Scientist: The site on this YCII-related domain-containing protein is largely helical, mixing greasy side chains with acidic and basic ones. How does a nanobody cover the nonpolar parts without stranding polar groups away from water?

The target is: MDSEDVPTVAYFLVLLHPAPSRDAAEPPWSAHVAFIDTMTELDVVLLGGEFGSPVAGAEAAYLLHTATRQEAETWAHKDPLVLDRYYVPEVVEWHLVGVAPGAIDPVLRLPK

The starting nanobody is: EVQLVESGGGLVQAGGSLRLSCVASGIILEKAVMAWYRQPPGNERDWVATIFRKKLYVADSVKGRFTVSRDNAKNTLYLQMNSLEPEDTATYYCWDLLEDIWGQGTLVTVSS

Co-folded model of the target and the binder:
Amino acid sequence: MDSEDVPTVAYFLVLLHPAPSRDAAEPPWSAHVAFIDTMTELDVVLLGGEFGSPVAGAEAAYLLHTATRQEAETWAHKDPLVLDRYYVPEVVEWHLVGVAPGAIDPVLRLPK
Amino acid sequence: EVQLVESGGGLVQAGGSLRLSCVASGIILEKAVMAWYRQPPGNERDWVATIFRKKLYVADSVKGRFTVSRDNAKNTLYLQMNSLEPEDTATYYCWDLLEDIWGQGTLVTVSS
């Protein structure tokens, strides 16, 4: 994969880690759904999901395609679950080297 | 420069209604991702609602009592609050997610 092939497009994995001060209060799941839906309509997020078991402490992740890491970090910190101090985001640059055609169902089965 | 100015807060009796306004300048409100948040006294900021294009998302705690609308001619966002309860007492903020701009807030006090 040539990293200079597309002039500004990059892939950034946002890992969501439990915040150190996360309380028992119910986090704003509906706000998070609204946020993800917004990113989908603006063509910012490619995919997202929850891990079956934590990966290096992270419970969930979503993949963004933004021009820069800074843009991806800005989006991640707008996540209502981050604003609510439920999660702390970690942004990881991910250089995809291959994706099988039709590997991911383009119609995501996310909760409304 | 982007600015959001909330107004319409005040003292209201339980069971009453209020309509809050958020006047936007420097953006086209119709194209923005807008949210209402509230901060009860001594507590953290809670999500209330998000509106983007034709979609409205409302927190379960206020669903059926609160709704959001826009007046594109006045570039103004509204939060209609009905059947108010003392736990709705808070400073209410509007937020432009894309610009990451918050208003100054307007205080709503609901007396029993």

Colleague: Each mutation shifts that balance. All structures and binding outcomes here are computed, not measured. Numbering runs sequentially along each chain, with no antibody scheme.

Scientist: The first candidate carries V33T and K55N. The binder's Val33, in CDR1, rests against target Thr38, and its Lys55, in CDR2, forms salt bridges with target Asp37 and Glu41. Does the pair compromise recognition?

Colleague: No, predicted recognition improves, and this becomes the working design. Thr33 keeps the contact with Thr38 and adds a hydrogen bond, while Asn55 has no lasting partner. The new hydroxyl may help, but the two effects cannot be separated.

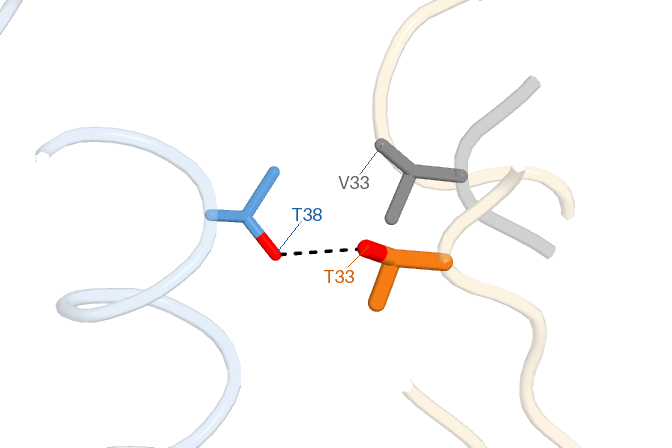
V33T beside target Thr38, with the old side chain gray, the new one orange and target residues blue. Dashes in these pictures mark polar contacts in a single prediction; the text goes by what most predictions agree on, which may be fewer bonds.

Scientist: How do R53I and Y57F, both in CDR2, alter recognition? Arg53 forms a salt bridge with target Glu41, and Tyr57 lies against target Ser30 and Ala34.

Colleague: Predicted recognition worsens sharply, and no reliable bound arrangement emerges. Removing a charge and a hydroxyl plausibly suits this polar stretch of helix poorly, though either mutation could be responsible.

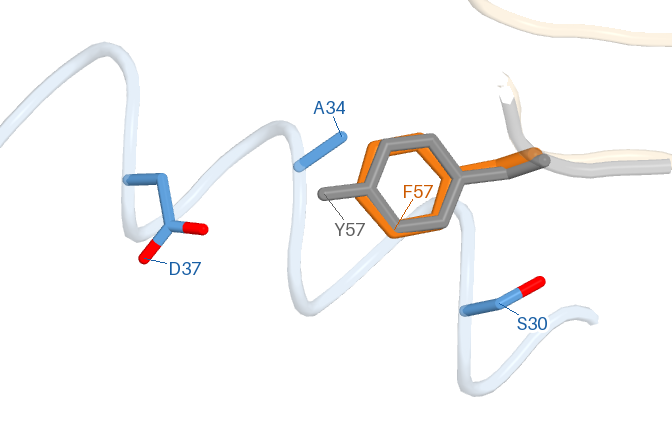
Y57F with target Ser30, Ala34 and Asp37.

Scientist: Can I order R53H with L98E without worrying about losing binding? Arg53 has that salt bridge, while Leu98, in CDR3, touches target Trp75 and hydrogen-bonds through its backbone to target Lys78.

Colleague: No, binding is predicted to drop. The nanobody docks differently, with His53 against target Leu42 and Glu98 paired with Lys78. The new salt bridge apparently fails to repay the lost contacts.

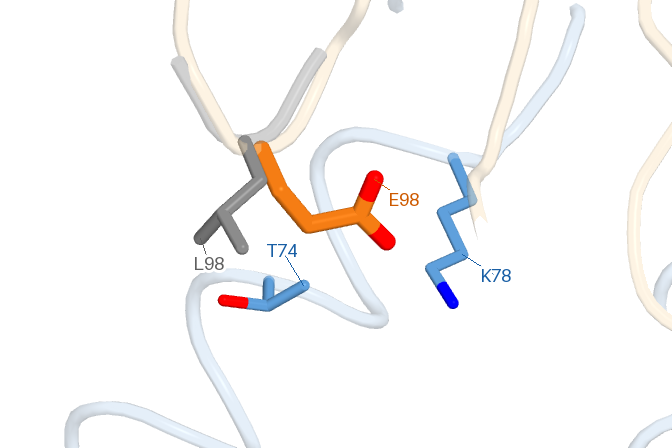
L98E with target Thr74 and Lys78, the old binder overlaid on the new pose.

Scientist: Is T33V with K54E harmful or helpful? Thr33 hydrogen-bonds to target Thr38, and Lys54, in CDR2, has no consistent partner.

Colleague: Harmful, the predictions suggest. Val33 touches Thr38 without the hydrogen bond, and Glu54 finds no partner either. That fits a preference for polarity at 33, although extra negative charge on a loop facing an acidic helix could also hurt.

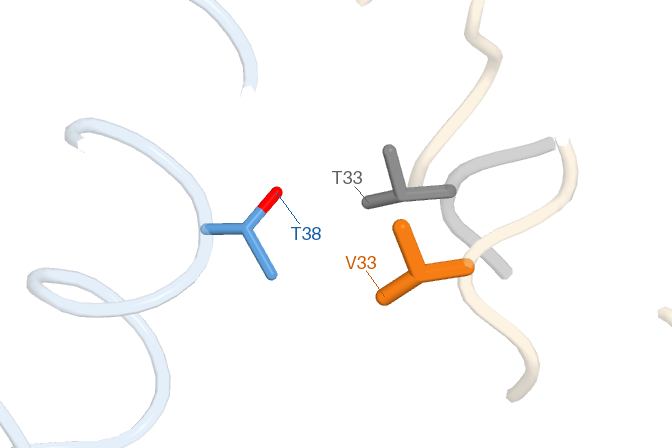
T33V beside target Thr38.

Scientist: The binder's Thr50, in CDR2, only grazes target Ala31 and Ala34. Does T50D weaken binding?

Colleague: Yes, severely in the prediction, which leaves the docking uncertain. A carboxylate facing two alanines would probably shed water with no countercharge to compensate. Even a light contact can be chemically demanding.

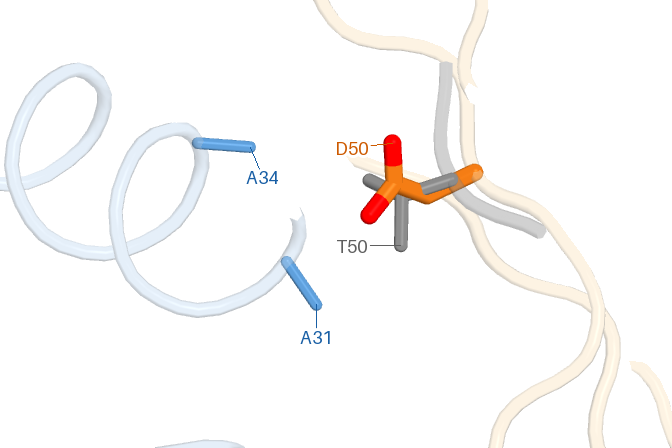
T50D overlaid on the earlier pose, with target Ala31 and Ala34.

Scientist: How would you characterise the impact of T33I and D100Q on the bound state? Thr33 bonds to target Thr38, and Asp100, in CDR3, sits against target Lys78.

Colleague: The modelled bound state is greatly destabilised, with no dependable placement. Isoleucine lacks the hydroxyl and glutamine lacks the charge, so either loss might matter.

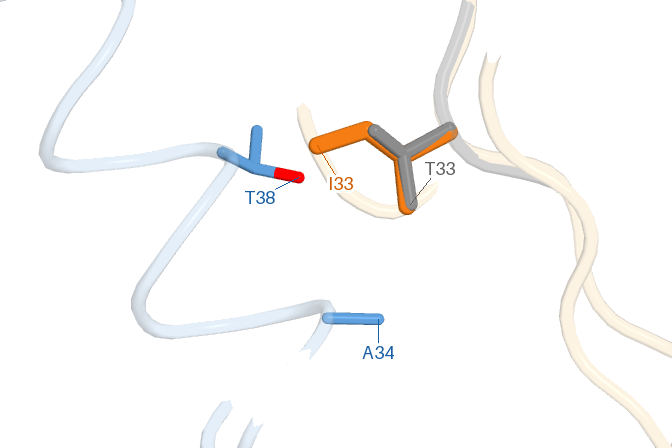
T33I overlaid on the earlier pose, with target Ala34 and Thr38.

Scientist: Does D100Y alone, replacing that aspartate beside target Lys78, compromise recognition?

Colleague: Yes, predicted recognition is badly compromised, and no convincing complex forms. Asp100 has no modelled salt bridge, but its charge may still complement the lysine, or its small size may suit the loop.

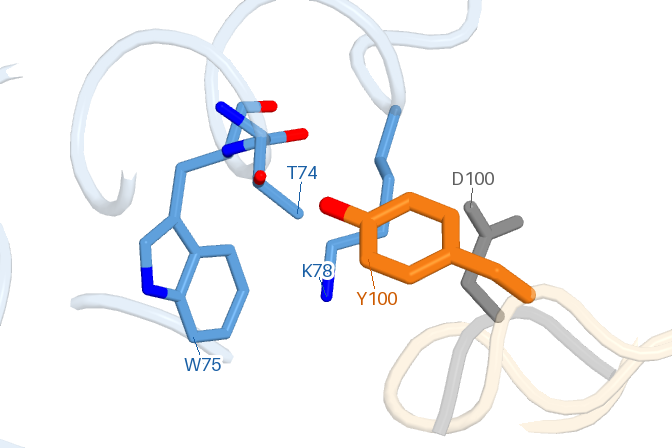
D100Y overlaid on the earlier pose, with target Thr74, Trp75 and Lys78.

Scientist: The binder's Leu97, in CDR3, nestles against target Phe35 and Trp75, its backbone bonded to target Lys78. How does L97A alter recognition?

Colleague: Predicted recognition worsens greatly, leaving the binder's position unresolved. Alanine keeps the backbone groups but is probably too short to reach the aromatic rings, which points to the leucine side chain as an anchor.

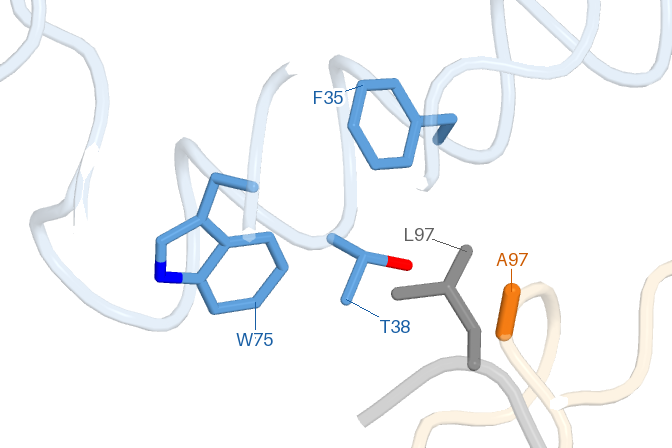
L97A with target Phe35, Thr38 and Trp75.

Scientist: Can I order L97V with L98S without losing binding? Both leucines touch target Trp75 and make backbone bonds to target Lys78.

Colleague: No, a steep drop is expected, and the docking is unreliable. Valine is shorter and branches nearer the backbone, so it may fill the aromatic patch poorly, but Ser98 could share the blame.

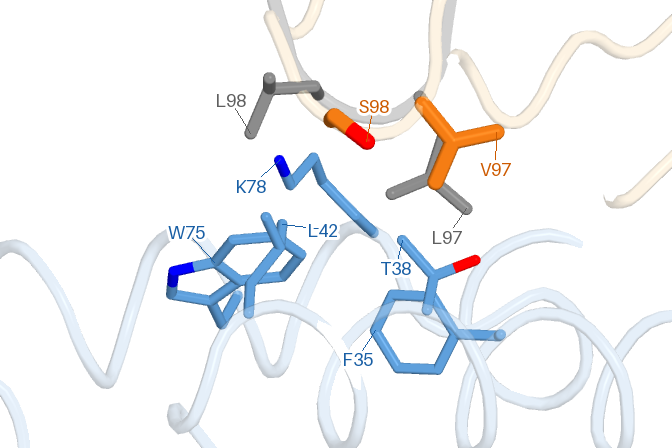
L97V and L98S with target Phe35, Thr38, Leu42, Trp75 and Lys78.

Scientist: Is L97Y with D100G harmful or helpful? These replace the leucine on target Phe35 and Trp75 and the aspartate beside target Lys78.

Colleague: Very harmful, according to the predictions, with no trustworthy bound structure. Tyrosine may be too bulky for the leucine's space, while glycine removes a contact and could loosen the loop.

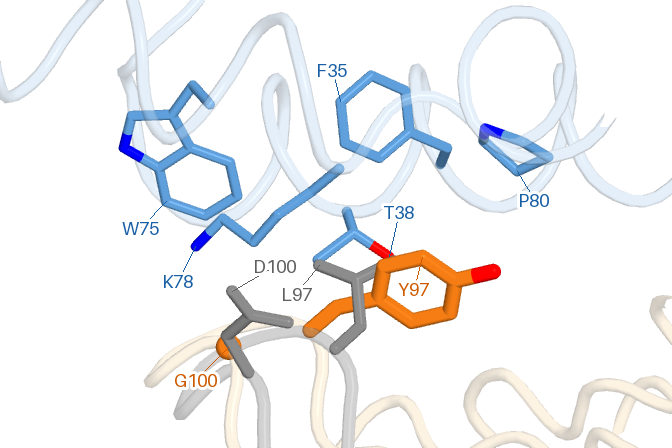
L97Y and D100G with target Phe35, Thr38, Trp75, Lys78 and Pro80.

Scientist: Leu98 contacts target Trp75 and has its backbone bond to target Lys78. Does L98K weaken binding?

Colleague: No, it strengthens predicted binding, and this candidate becomes the working design. Lys98 keeps the backbone bond and leans on target Leu42 instead of Trp75. Its long hydrocarbon stem can plausibly cover the leucine while its charge stays in water. The salt bridge from framework Glu44 to target Arg85 disappears, so the contacts explain the gain only partly.

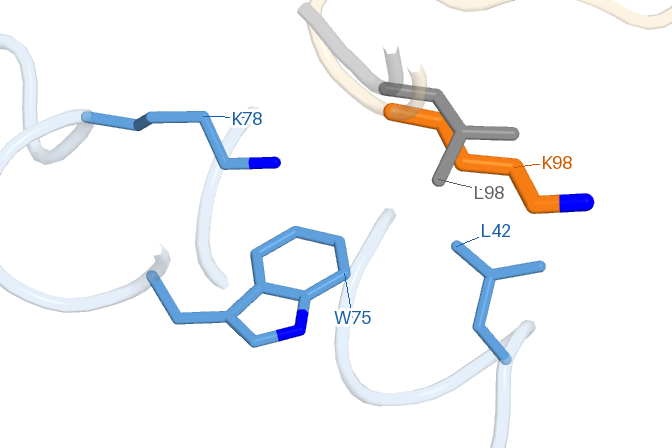
L98K with target Leu42, Trp75 and Lys78.

Scientist: How would you characterise the impact of T33N and F52H on the bound state? Thr33 bonds to target Thr38, and Phe52, in CDR2, covers target Asp37, Thr38 and Glu41.

Colleague: The modelled bound state is stabilised, making this the working design. Asn33 hydrogen-bonds to Thr38 and to the backbone of target Ala34. His52 still lies against Asp37 and Thr38, and it hydrogen-bonds to Thr38 and Glu41. Framework Trp47 also gains a backbone bond to target Asp84. Together the mutations seem to satisfy the helix's polar groups better, though neither earns the credit alone.

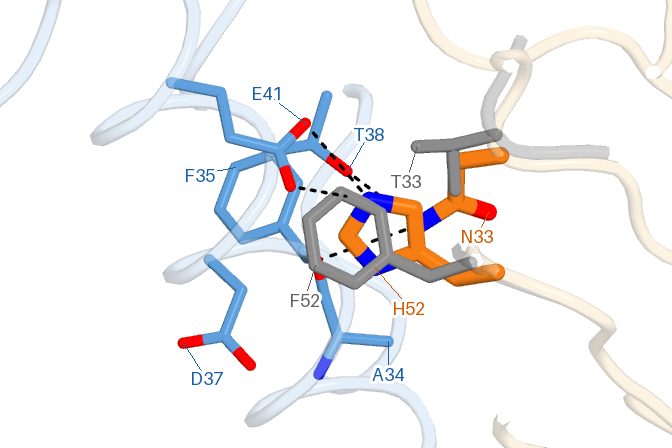
F52H and T33N with target Ala34, Phe35, Asp37, Thr38 and Glu41.

Scientist: Do H52G and R53F compromise recognition? His52 has those bonds to target Thr38 and Glu41, and Arg53 pairs with Glu41.

Colleague: Yes, predicted recognition suffers. Gly52 only brushes Glu41, while Phe53 contacts it and bonds through the backbone, with no salt bridge. Asn33 trades its bonds to Ala34 and Thr38 for one to Glu41, suggesting that these residues work as a network.

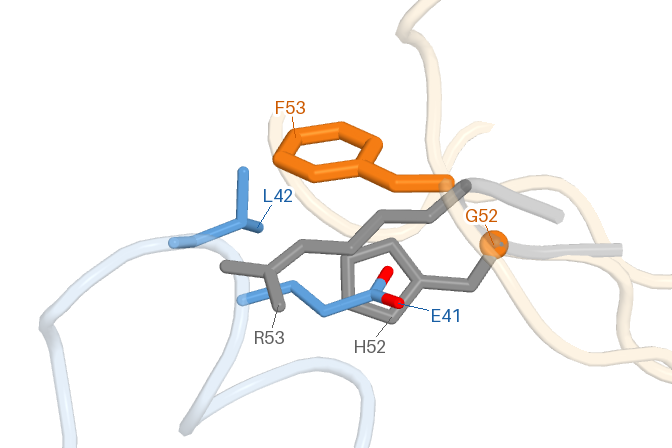
H52G and R53F with target Glu41 and Leu42, the old binder overlaid on the new pose.

Scientist: How do H52F and L97V alter recognition? His52 bonds to target Thr38 and Glu41, and Leu97 now touches target Phe35, Thr38 and Trp75.

Colleague: Predicted recognition worsens drastically, with no credible docking. Earlier working designs tolerate Phe52, so suspicion falls mainly on Val97, although it never appears alone.

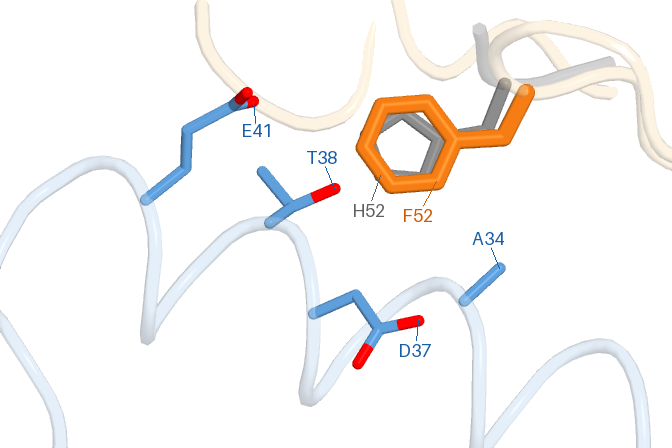
H52F with target Ala34, Asp37, Thr38 and Glu41.

Scientist: Can I safely order H52N with D100W? His52 spans target Asp37, Thr38 and Glu41, and Asp100 adjoins target Lys78.

Colleague: No, predicted binding falls a long way, and the nanobody shifts. Asn52 bonds to Asp37 and touches Glu41, while Trp100 meets Lys78 and target Leu83. Asn33 loses both hydrogen bonds, and the binder's Tyr37 leaves Leu83. The added bulk may displace useful contacts, but Asn52 could contribute too.

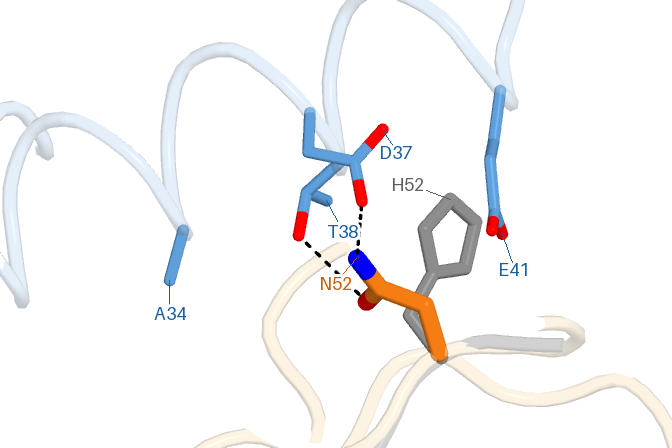
H52N with target Ala34, Asp37, Thr38 and Glu41, the old binder overlaid on the new pose.

Scientist: Is N33Y harmful or helpful? Asn33 bonds to target Thr38 and the backbone of target Ala34.

Colleague: Harmful, as modelled. Tyr33 lies against Ala34 and target Phe35 and bonds to the backbone of target Ala31, but gives up Thr38. A compact polar side chain seems a better match here.

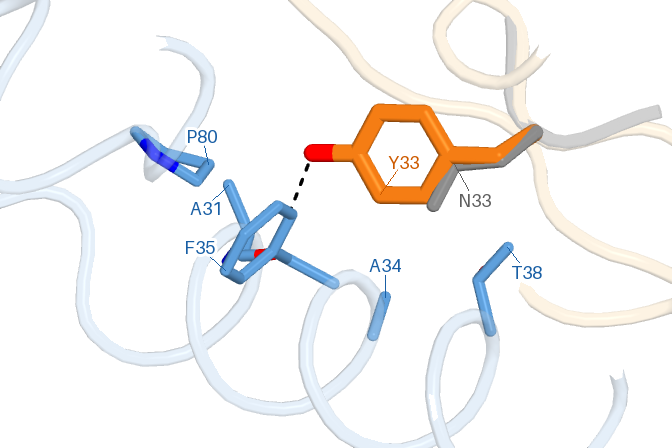
N33Y with target Ala31, Ala34, Phe35, Thr38 and Pro80.

Scientist: Which design is best overall, and what does this target want?

Colleague: The working design carrying V33N, F52H, K55N and L98K is predicted to bind far better than the start, with a confidently modelled interface.

Its sequence is: EVQLVESGGGLVQAGGSLRLSCVASGIILEKANMAWYRQPPGNERDWVATIHRKNLYVADSVKGRFTVSRDNAKNTLYLQMNSLEPEDTATYYCWDLKEDIWGQGTLVTVSS

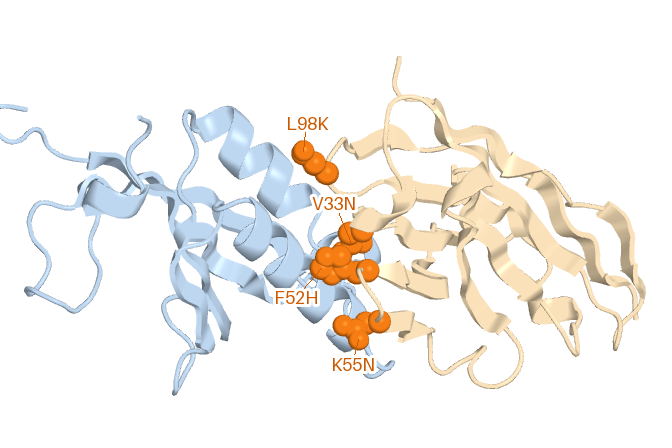
The final complex, with the target pale blue, the binder pale orange and side chains that differ from the start as orange spheres.

Colleague: The predictions favor leucine at binder position 97 against target Phe35 and Trp75, with Lys98 on target Leu42 and Asp100 beside target Lys78. Along target Ala34, Asp37, Thr38 and Glu41, they favor hydrogen-bonding side chains, the binder's Asn33 and His52, supported by its Arg53 salt bridge. The binder's Tyr37, Trp47, Tyr57 and Trp95 supply further aromatic contact, though none is tested alone. The changes to avoid are shrinking Leu97, burying an acid at 50, and putting a bulky ring at 33 or 100.